Side-chain choices for a minibinder against a rice ubiquitin-like domain

The target was the ubiquitin-like domain of phosphatidylinositol 4-kinase gamma 4 from rice (Oryza sativa subsp. japonica). The site lay across several of its beta strands and the adjoining loops.

Target sequence: RAISIETANGKKFQFQVESCCNVGYLKDKLSAESGQQLGSLKDQRLVFDGEELEDNQLIADISKKGAAVIHLFIRRPAK

Starting minibinder, 72 residues: SMSLLEQLLIRADSLLDHFPTATGRRSIREGIRRWIRKAAGMSKRARERKLEKQIGIIVEHLEDNAPPGALQ

A model of the two together, with the target as the first chain:
Amino acid sequence: RAISIETANGKKFQFQVESCCNVGYLKDKLSAESGQQLGSLKDQRLVFDGEELEDNQLIADISKKGAAVIHLFIRRPAK
Amino acid sequence: SMSLLEQLLIRADSLLDHFPTATGRRSIREGIRRWIRKAAGMSKRARERKLEKQIGIIVEHLEDNAPPGALQ
Repeated sequence: RAISIETANGKKFQFQVESCCNVGYLKDKLSAESGQQLGSLKDQRLVFDGEELEDNQLIADISKKGAAVIHLFIRRPAK
Repeated sequence: SMSLLEQLLIRADSLLDHFPTATGRRSIREGIRRWIRKAAGMSKRARERKLEKQIGIIVEHLEDNAPPGALQ
């Protein structure tokens, strides 16, 4: 399944991922494809349809209607 | 003075004006509109609380990732 991810800074990534993969796996692929420029996995926040995705959610459950654009935000440390 | 939900919607709209791509602005705005539509079947109080939380999270993400001039 084709997944498009757009960062808050305007960078775009496209991945082919299995529908059985979860969000955590997608974050791993993002880190690998970006050369680790996205910070730690715990700081990556993926948002789809205005809702933050949890690491254990399946891609199939998120993008049932075909191509999806997911937005990547980097969390700032609390305080 | 405006309600918290109205304040958050205005803040999100202002932050989205500085989002670097038109596609991103449109996609995030469409997501917010979809949430508002989905919440229309809830009671007024429940709808406001849900939307305030959802939109507050998006505003936080946008502020955390805003270009330097957007936080004025």

On the target, the strands contributed residues including E6, R45, V47, V69, H71 and F73. The loops added A8 and N9, an acidic stretch from D49 to E52, and the basic pair R75 and R76. All structures and binding outcomes here were computational estimates, and none was measured. Each candidate carried one binder mutation and was compared with the parent sequence, meaning the best design at that point.

The first candidate was N65Y, in helix 3 of the binder. The starting design could not be placed reliably on the target, so N65 had no assignable partners. The mutation was computed to be unfavorable and was dropped. The tyrosine version had no dependable placement either, which left the result without a structural explanation.

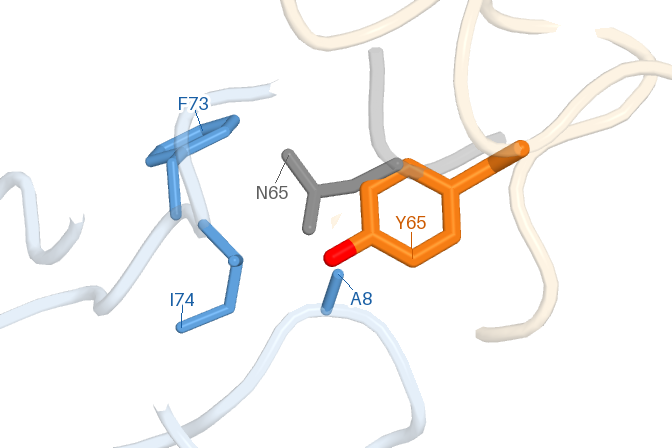
Binder mutation N65Y, with the old side chain in gray, the new one in orange, and target residues A8, F73 and I74 in blue. Dashes in these pictures mark polar contacts in a single prediction; the text counts only contacts that most of the models share.

H61F, also in helix 3, replaced a histidine whose contacts were equally uncertain with a nonpolar ring. It was expected to reduce affinity, and the starting design remained the parent sequence. The binding geometry was still unresolved, so no particular interaction could be blamed.

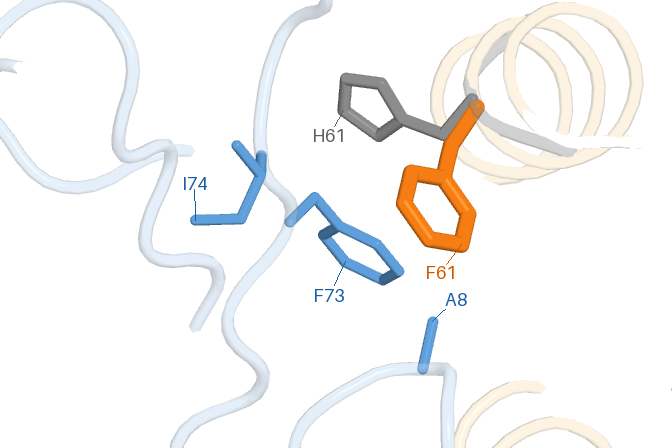
H61F with target residues A8, F73 and I74, the old binder superimposed on the new pose.

In helix 2, G24L put a branched hydrophobic side chain in place of a glycine that likewise had no defined partners. This candidate was expected to enhance affinity greatly and became the parent sequence. The binder now took up a credible position, with L24 resting against target H71 and F73. Leucine probably supplied a nonpolar anchor on those rings, and it may also have steadied the helix, since it favors helical structure much more than glycine does.

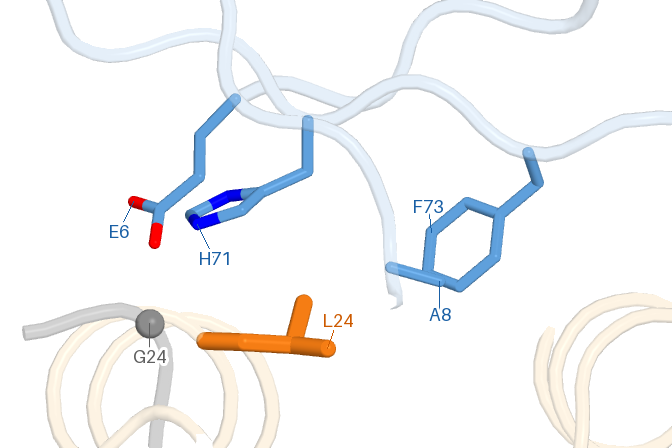
G24L with target residues E6, A8, H71 and F73.

Next door in helix 2, T23Y enlarged a threonine that only grazed target E6, V69 and H71. The change was computed to be unfavorable and was not kept. With tyrosine there, the model no longer settled on a trustworthy arrangement. One plausible reading was that a large ring fitted poorly so close to the binder's L24 anchor.

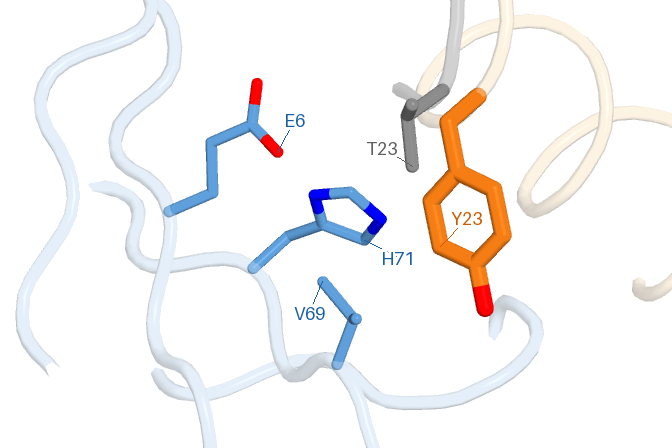
T23Y alongside target residues E6, V69 and H71.

F19R changed the binder loop leading into helix 2, where the phenylalanine lay against target A8. Affinity was expected to fall sharply, so F19 stayed. The arginine variant could not be positioned with confidence. An alanine offers a small nonpolar surface, which an aromatic ring probably covered far better than a flexible, charged side chain could.

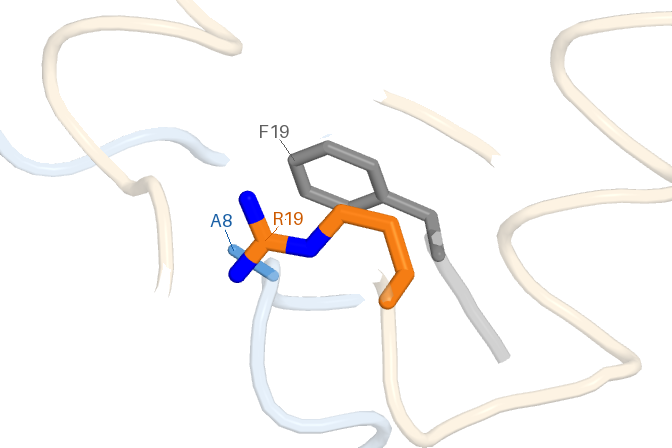
F19R next to target residue A8.

In the same loop, T21Q lengthened a threonine that made only glancing contact with target E6 and G10. Predicted affinity was essentially unchanged, and the parent sequence was retained. Q21 hydrogen bonded to the backbone of target T7 and A8 and sat against G10. Elsewhere, binder E60 gained a salt bridge to target R75, while binder P20 lost its contact with target N9. The gains and losses may have cancelled, and exposed hydrogen bonds often add little because they replace bonds to water.

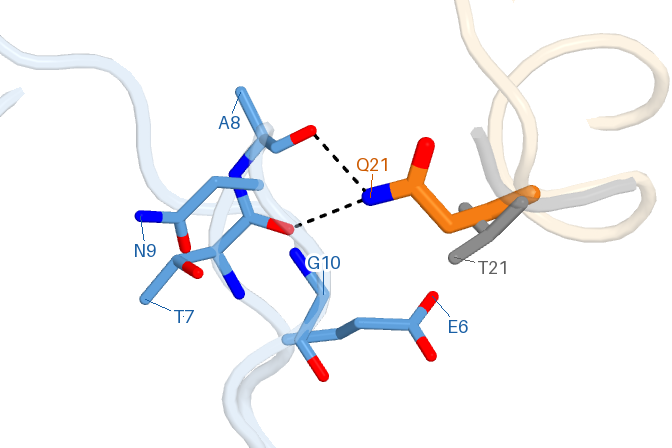
T21Q with target residues E6, T7, A8, N9 and G10.

R34H, farther along helix 2, replaced an arginine that formed a salt bridge with target D49. The mutation was computed to be favorable and joined G24L in the parent sequence. H34 packed against D49 without the salt bridge. Binder S27 and I28 gained contacts with target H71 and F73, respectively, and binder W35 exchanged its packing on target G50 for a hydrogen bond to that residue's backbone. The shorter side chain may have let helix 2 seat better along the sheet, outweighing the lost charge pair.

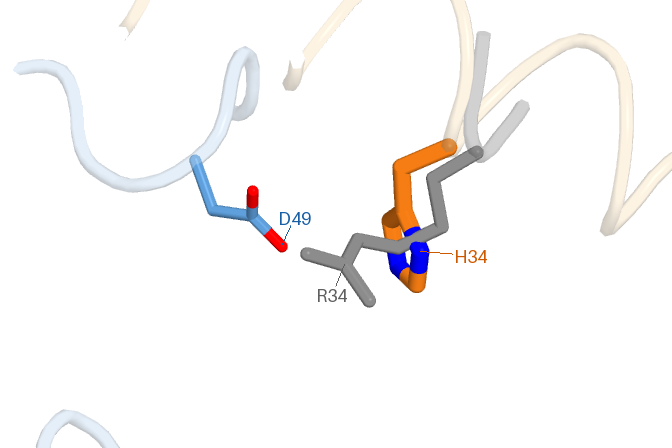
R34H beside target residue D49.

E60Q removed the charge from a helix 3 glutamate that just brushed target R75. This was computed to be roughly neutral and was not carried forward. Q60 had the same marginal contact with R75, suggesting that the charge at this position contributed little.

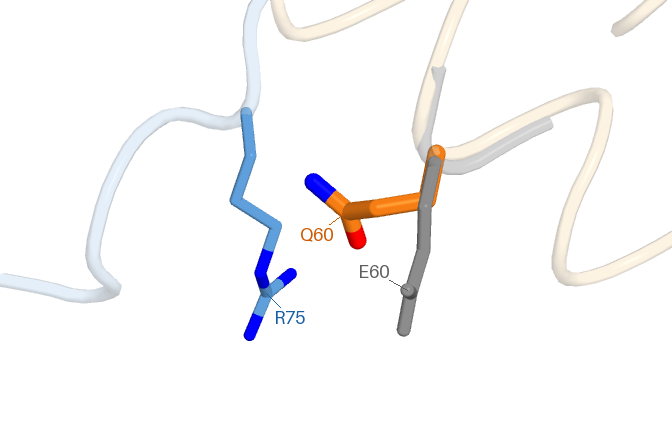
E60Q with target residue R75.

T21E returned to the binder loop, where the threonine now both packed against target E6 and hydrogen bonded to it. The candidate was expected to reduce affinity substantially and was discarded. E21 touched target G10 but placed its negative charge near that of E6. Binder T23 gained a hydrogen bond to E6 and binder W35 regained packing on target G50, but binder P20, S27 and H34 lost their packing on target N9, H71 and D49, respectively. Since the similarly sized glutamine had been tolerated in an earlier parent sequence, charge repulsion was the likelier cause.

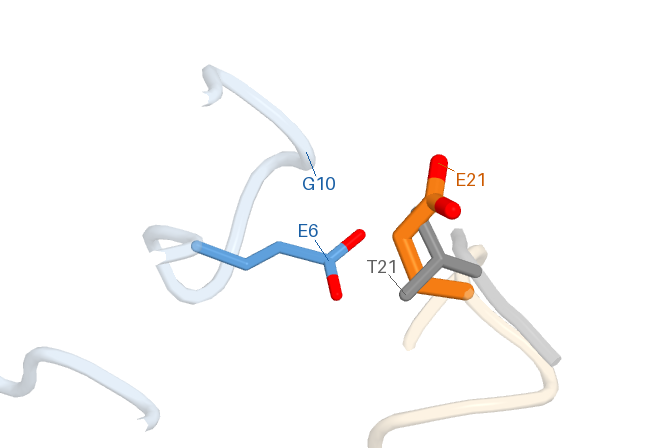
T21E with target residues E6 and G10.

W35Q exchanged a large aromatic residue in helix 2 for a smaller polar one. The tryptophan had hydrogen bonded to the backbone of target G50 and leaned on E51. The mutation was expected to enhance affinity, and it was added to the parent sequence. Q35 hydrogen bonded to target E51 and the backbone of D49 while packing against G50 and E51. New hydrogen bonds also joined binder H34 to target D49 and binder Q54 to target E51, and binder I57 met target E52. In exchange, binder K38 lost its salt bridge to E51 and binder I58 lost contact with G50. A slender amide that can both donate and accept hydrogen bonds probably matched this polar loop better than the bulky indole did.

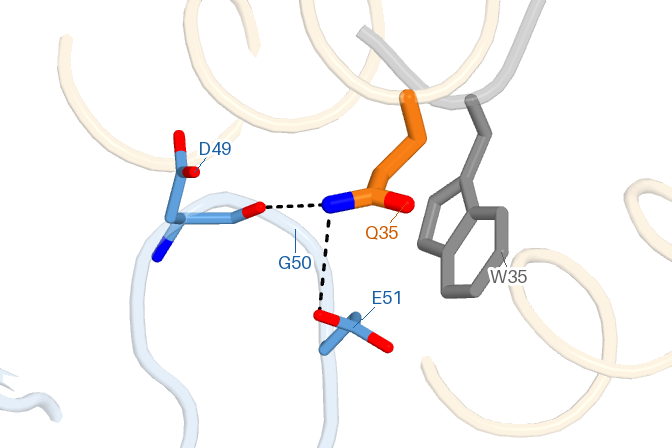
W35Q with target residues D49, G50 and E51.

One helical turn earlier, G31E added an acidic side chain where the glycine had lightly touched target D49 and G50. It was computed to be strongly unfavorable, and glycine was kept. No reliable binding arrangement emerged for the variant. Glutamate likely crowded a close approach between the helix and the target loop while bringing negative charge to an acidic surface, although this one substitution could not separate size from charge.

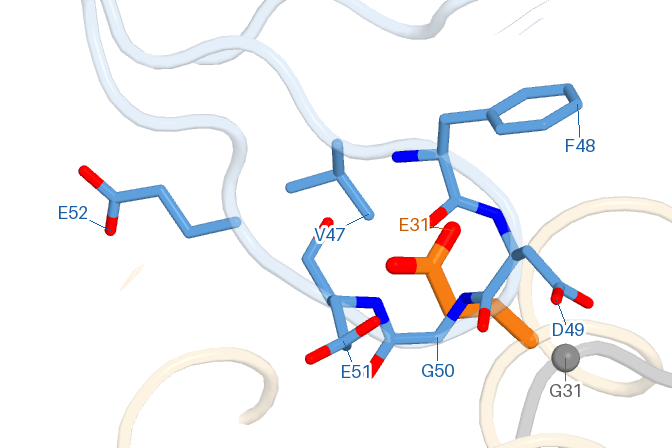
G31E, with the variant overlaid on the earlier design's pose, and target residues V47 through E52.

H61E altered a helix 3 histidine that, in the current parent sequence, lay against target R45 and F73 and hydrogen bonded to E52. A reduction in affinity was expected, so the mutation was set aside. E61 still packed on R45 and F73, and binder I58 regained contact with target G50, but the new carboxylate sat close to target E52. Repulsion between the two acids probably outweighed any attraction to R45.

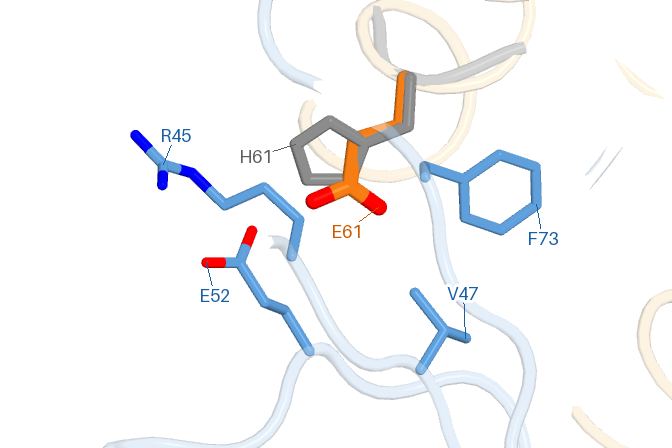
H61E among target residues R45, V47, E52 and F73.

H61A trimmed the same histidine, with its contacts to target R45, E52 and F73, down to a methyl group. Expected affinity stayed about level, and the parent sequence stood. A61 retained only the F73 contact, while binder E60 formed a salt bridge with target R45. Either that new pair compensated or the histidine's hydrogen bond had been worth little.

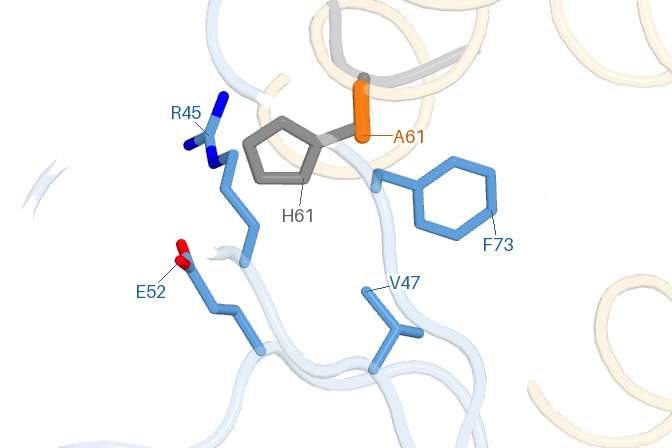
H61A with target residues R45, V47, E52 and F73.

H61R put a long, positively charged side chain where the histidine had met target R45, E52 and F73. The result was computed to be neither favorable nor unfavorable, and histidine remained. R61 formed a salt bridge with E52 and packed on R45 and F73, but it also brought like charge near R45. Binder I58 and D64 picked up contacts with target G50 and R75, respectively. With both an acid and a base nearby on the target, attraction and repulsion may have roughly balanced.

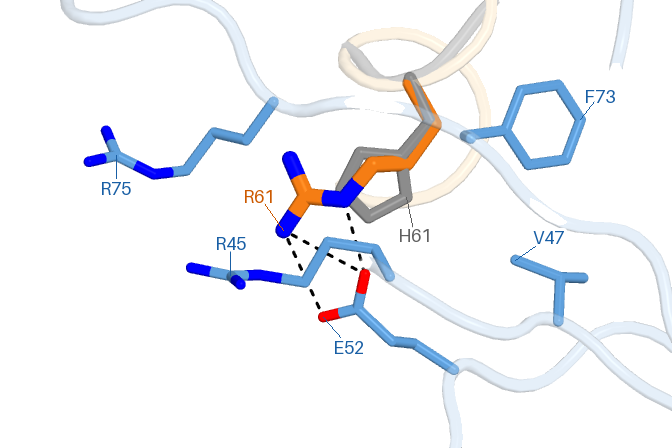
H61R with target residues R45, V47, E52, F73 and R75.

Back in helix 2, T23W replaced the threonine that skimmed target E6, V69 and H71. This candidate was expected to reduce affinity markedly and was not adopted. W23 packed against V69 and binder I28 reached target H71, but the hydrogen bond between binder T21 and target E6 disappeared. Together with the tyrosine result, this suggested that bulky rings at position 23 disturbed the local fit, even when they found something to touch.

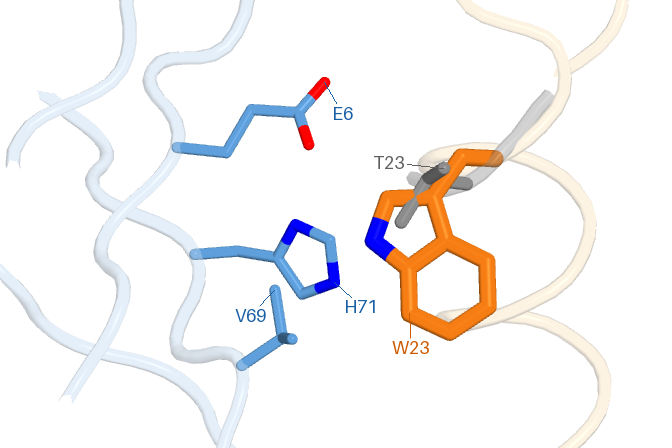
T23W with target residues E6, V69 and H71.

T21S removed a methyl group from the loop threonine that packed against target E6 and hydrogen bonded to it. No appreciable change in affinity was expected, and threonine was retained. S21 lost the packing but preserved the hydrogen bond, so the methyl group appeared to be dispensable.

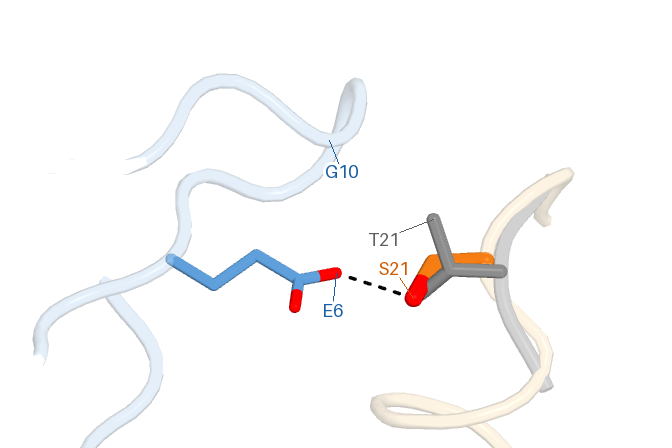
T21S beside target residues E6 and G10.

S27D introduced a negative charge in helix 2, where the serine touched target H71 and hydrogen bonded to it. The mutation was computed to be about neutral, leaving the parent sequence as it was. D27 made the same kinds of contact with H71. An acid was probably tolerated here because its partner was a histidine, whereas the glutamates at binder positions 21, 31 and 61 had been introduced near target acids.

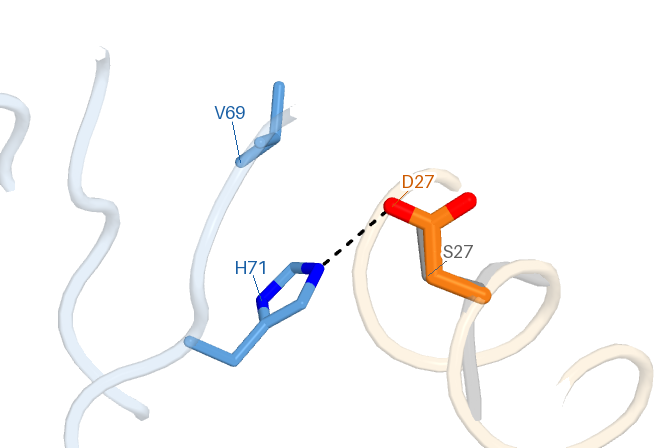
S27D with target residues V69 and H71.

The best design overall carried G24L, R34H and W35Q. It was expected to bind far better than the starting design, and its interface was predicted with confidence.

Final sequence: SMSLLEQLLIRADSLLDHFPTATLRRSIREGIRHQIRKAAGMSKRARERKLEKQIGIIVEHLEDNAPPGALQ

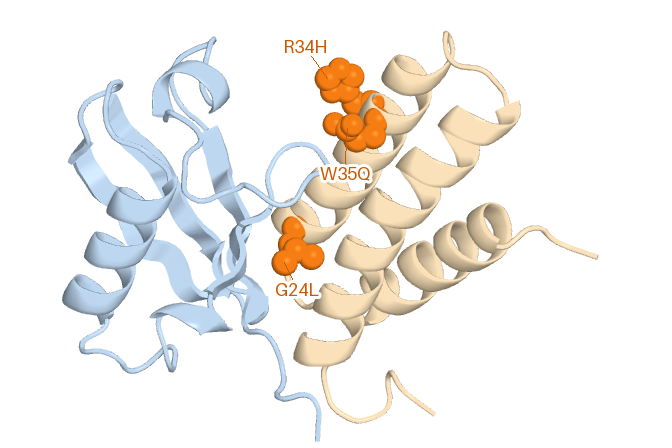
The whole final complex, with the target in pale blue, the binder in pale orange, and the side chains that differ from the start as orange spheres.

Taken together, the predictions favored a binder that covered target A8, H71 and F73 with nonpolar side chains. Binder L24, on A8 and H71 in the final model, and F19, on A8, had the strongest support. Binder I28 and L62 on target F73, and I58 on target V47, extended that patch, although they were never varied. Binder N65 also touched target A8 and F73 and bonded to the backbone of I74. Along the target's acidic loop, the predictions preferred moderately sized hydrogen-bonding residues, with histidine over arginine at binder position 34 and glutamine over tryptophan at 35. Threonine or serine suited binder position 21 opposite target E6, while position 27 accepted serine or aspartate, 60 accepted glutamate or glutamine, and 61 accepted histidine, alanine or arginine.

The predictions argued against arginine in place of binder F19, large aromatics at position 23, and glutamate in place of G31, where the helix passed target D49 and G50. They also disfavored glutamate at binder positions 21 and 61, where it faced the target's own E6 and E52.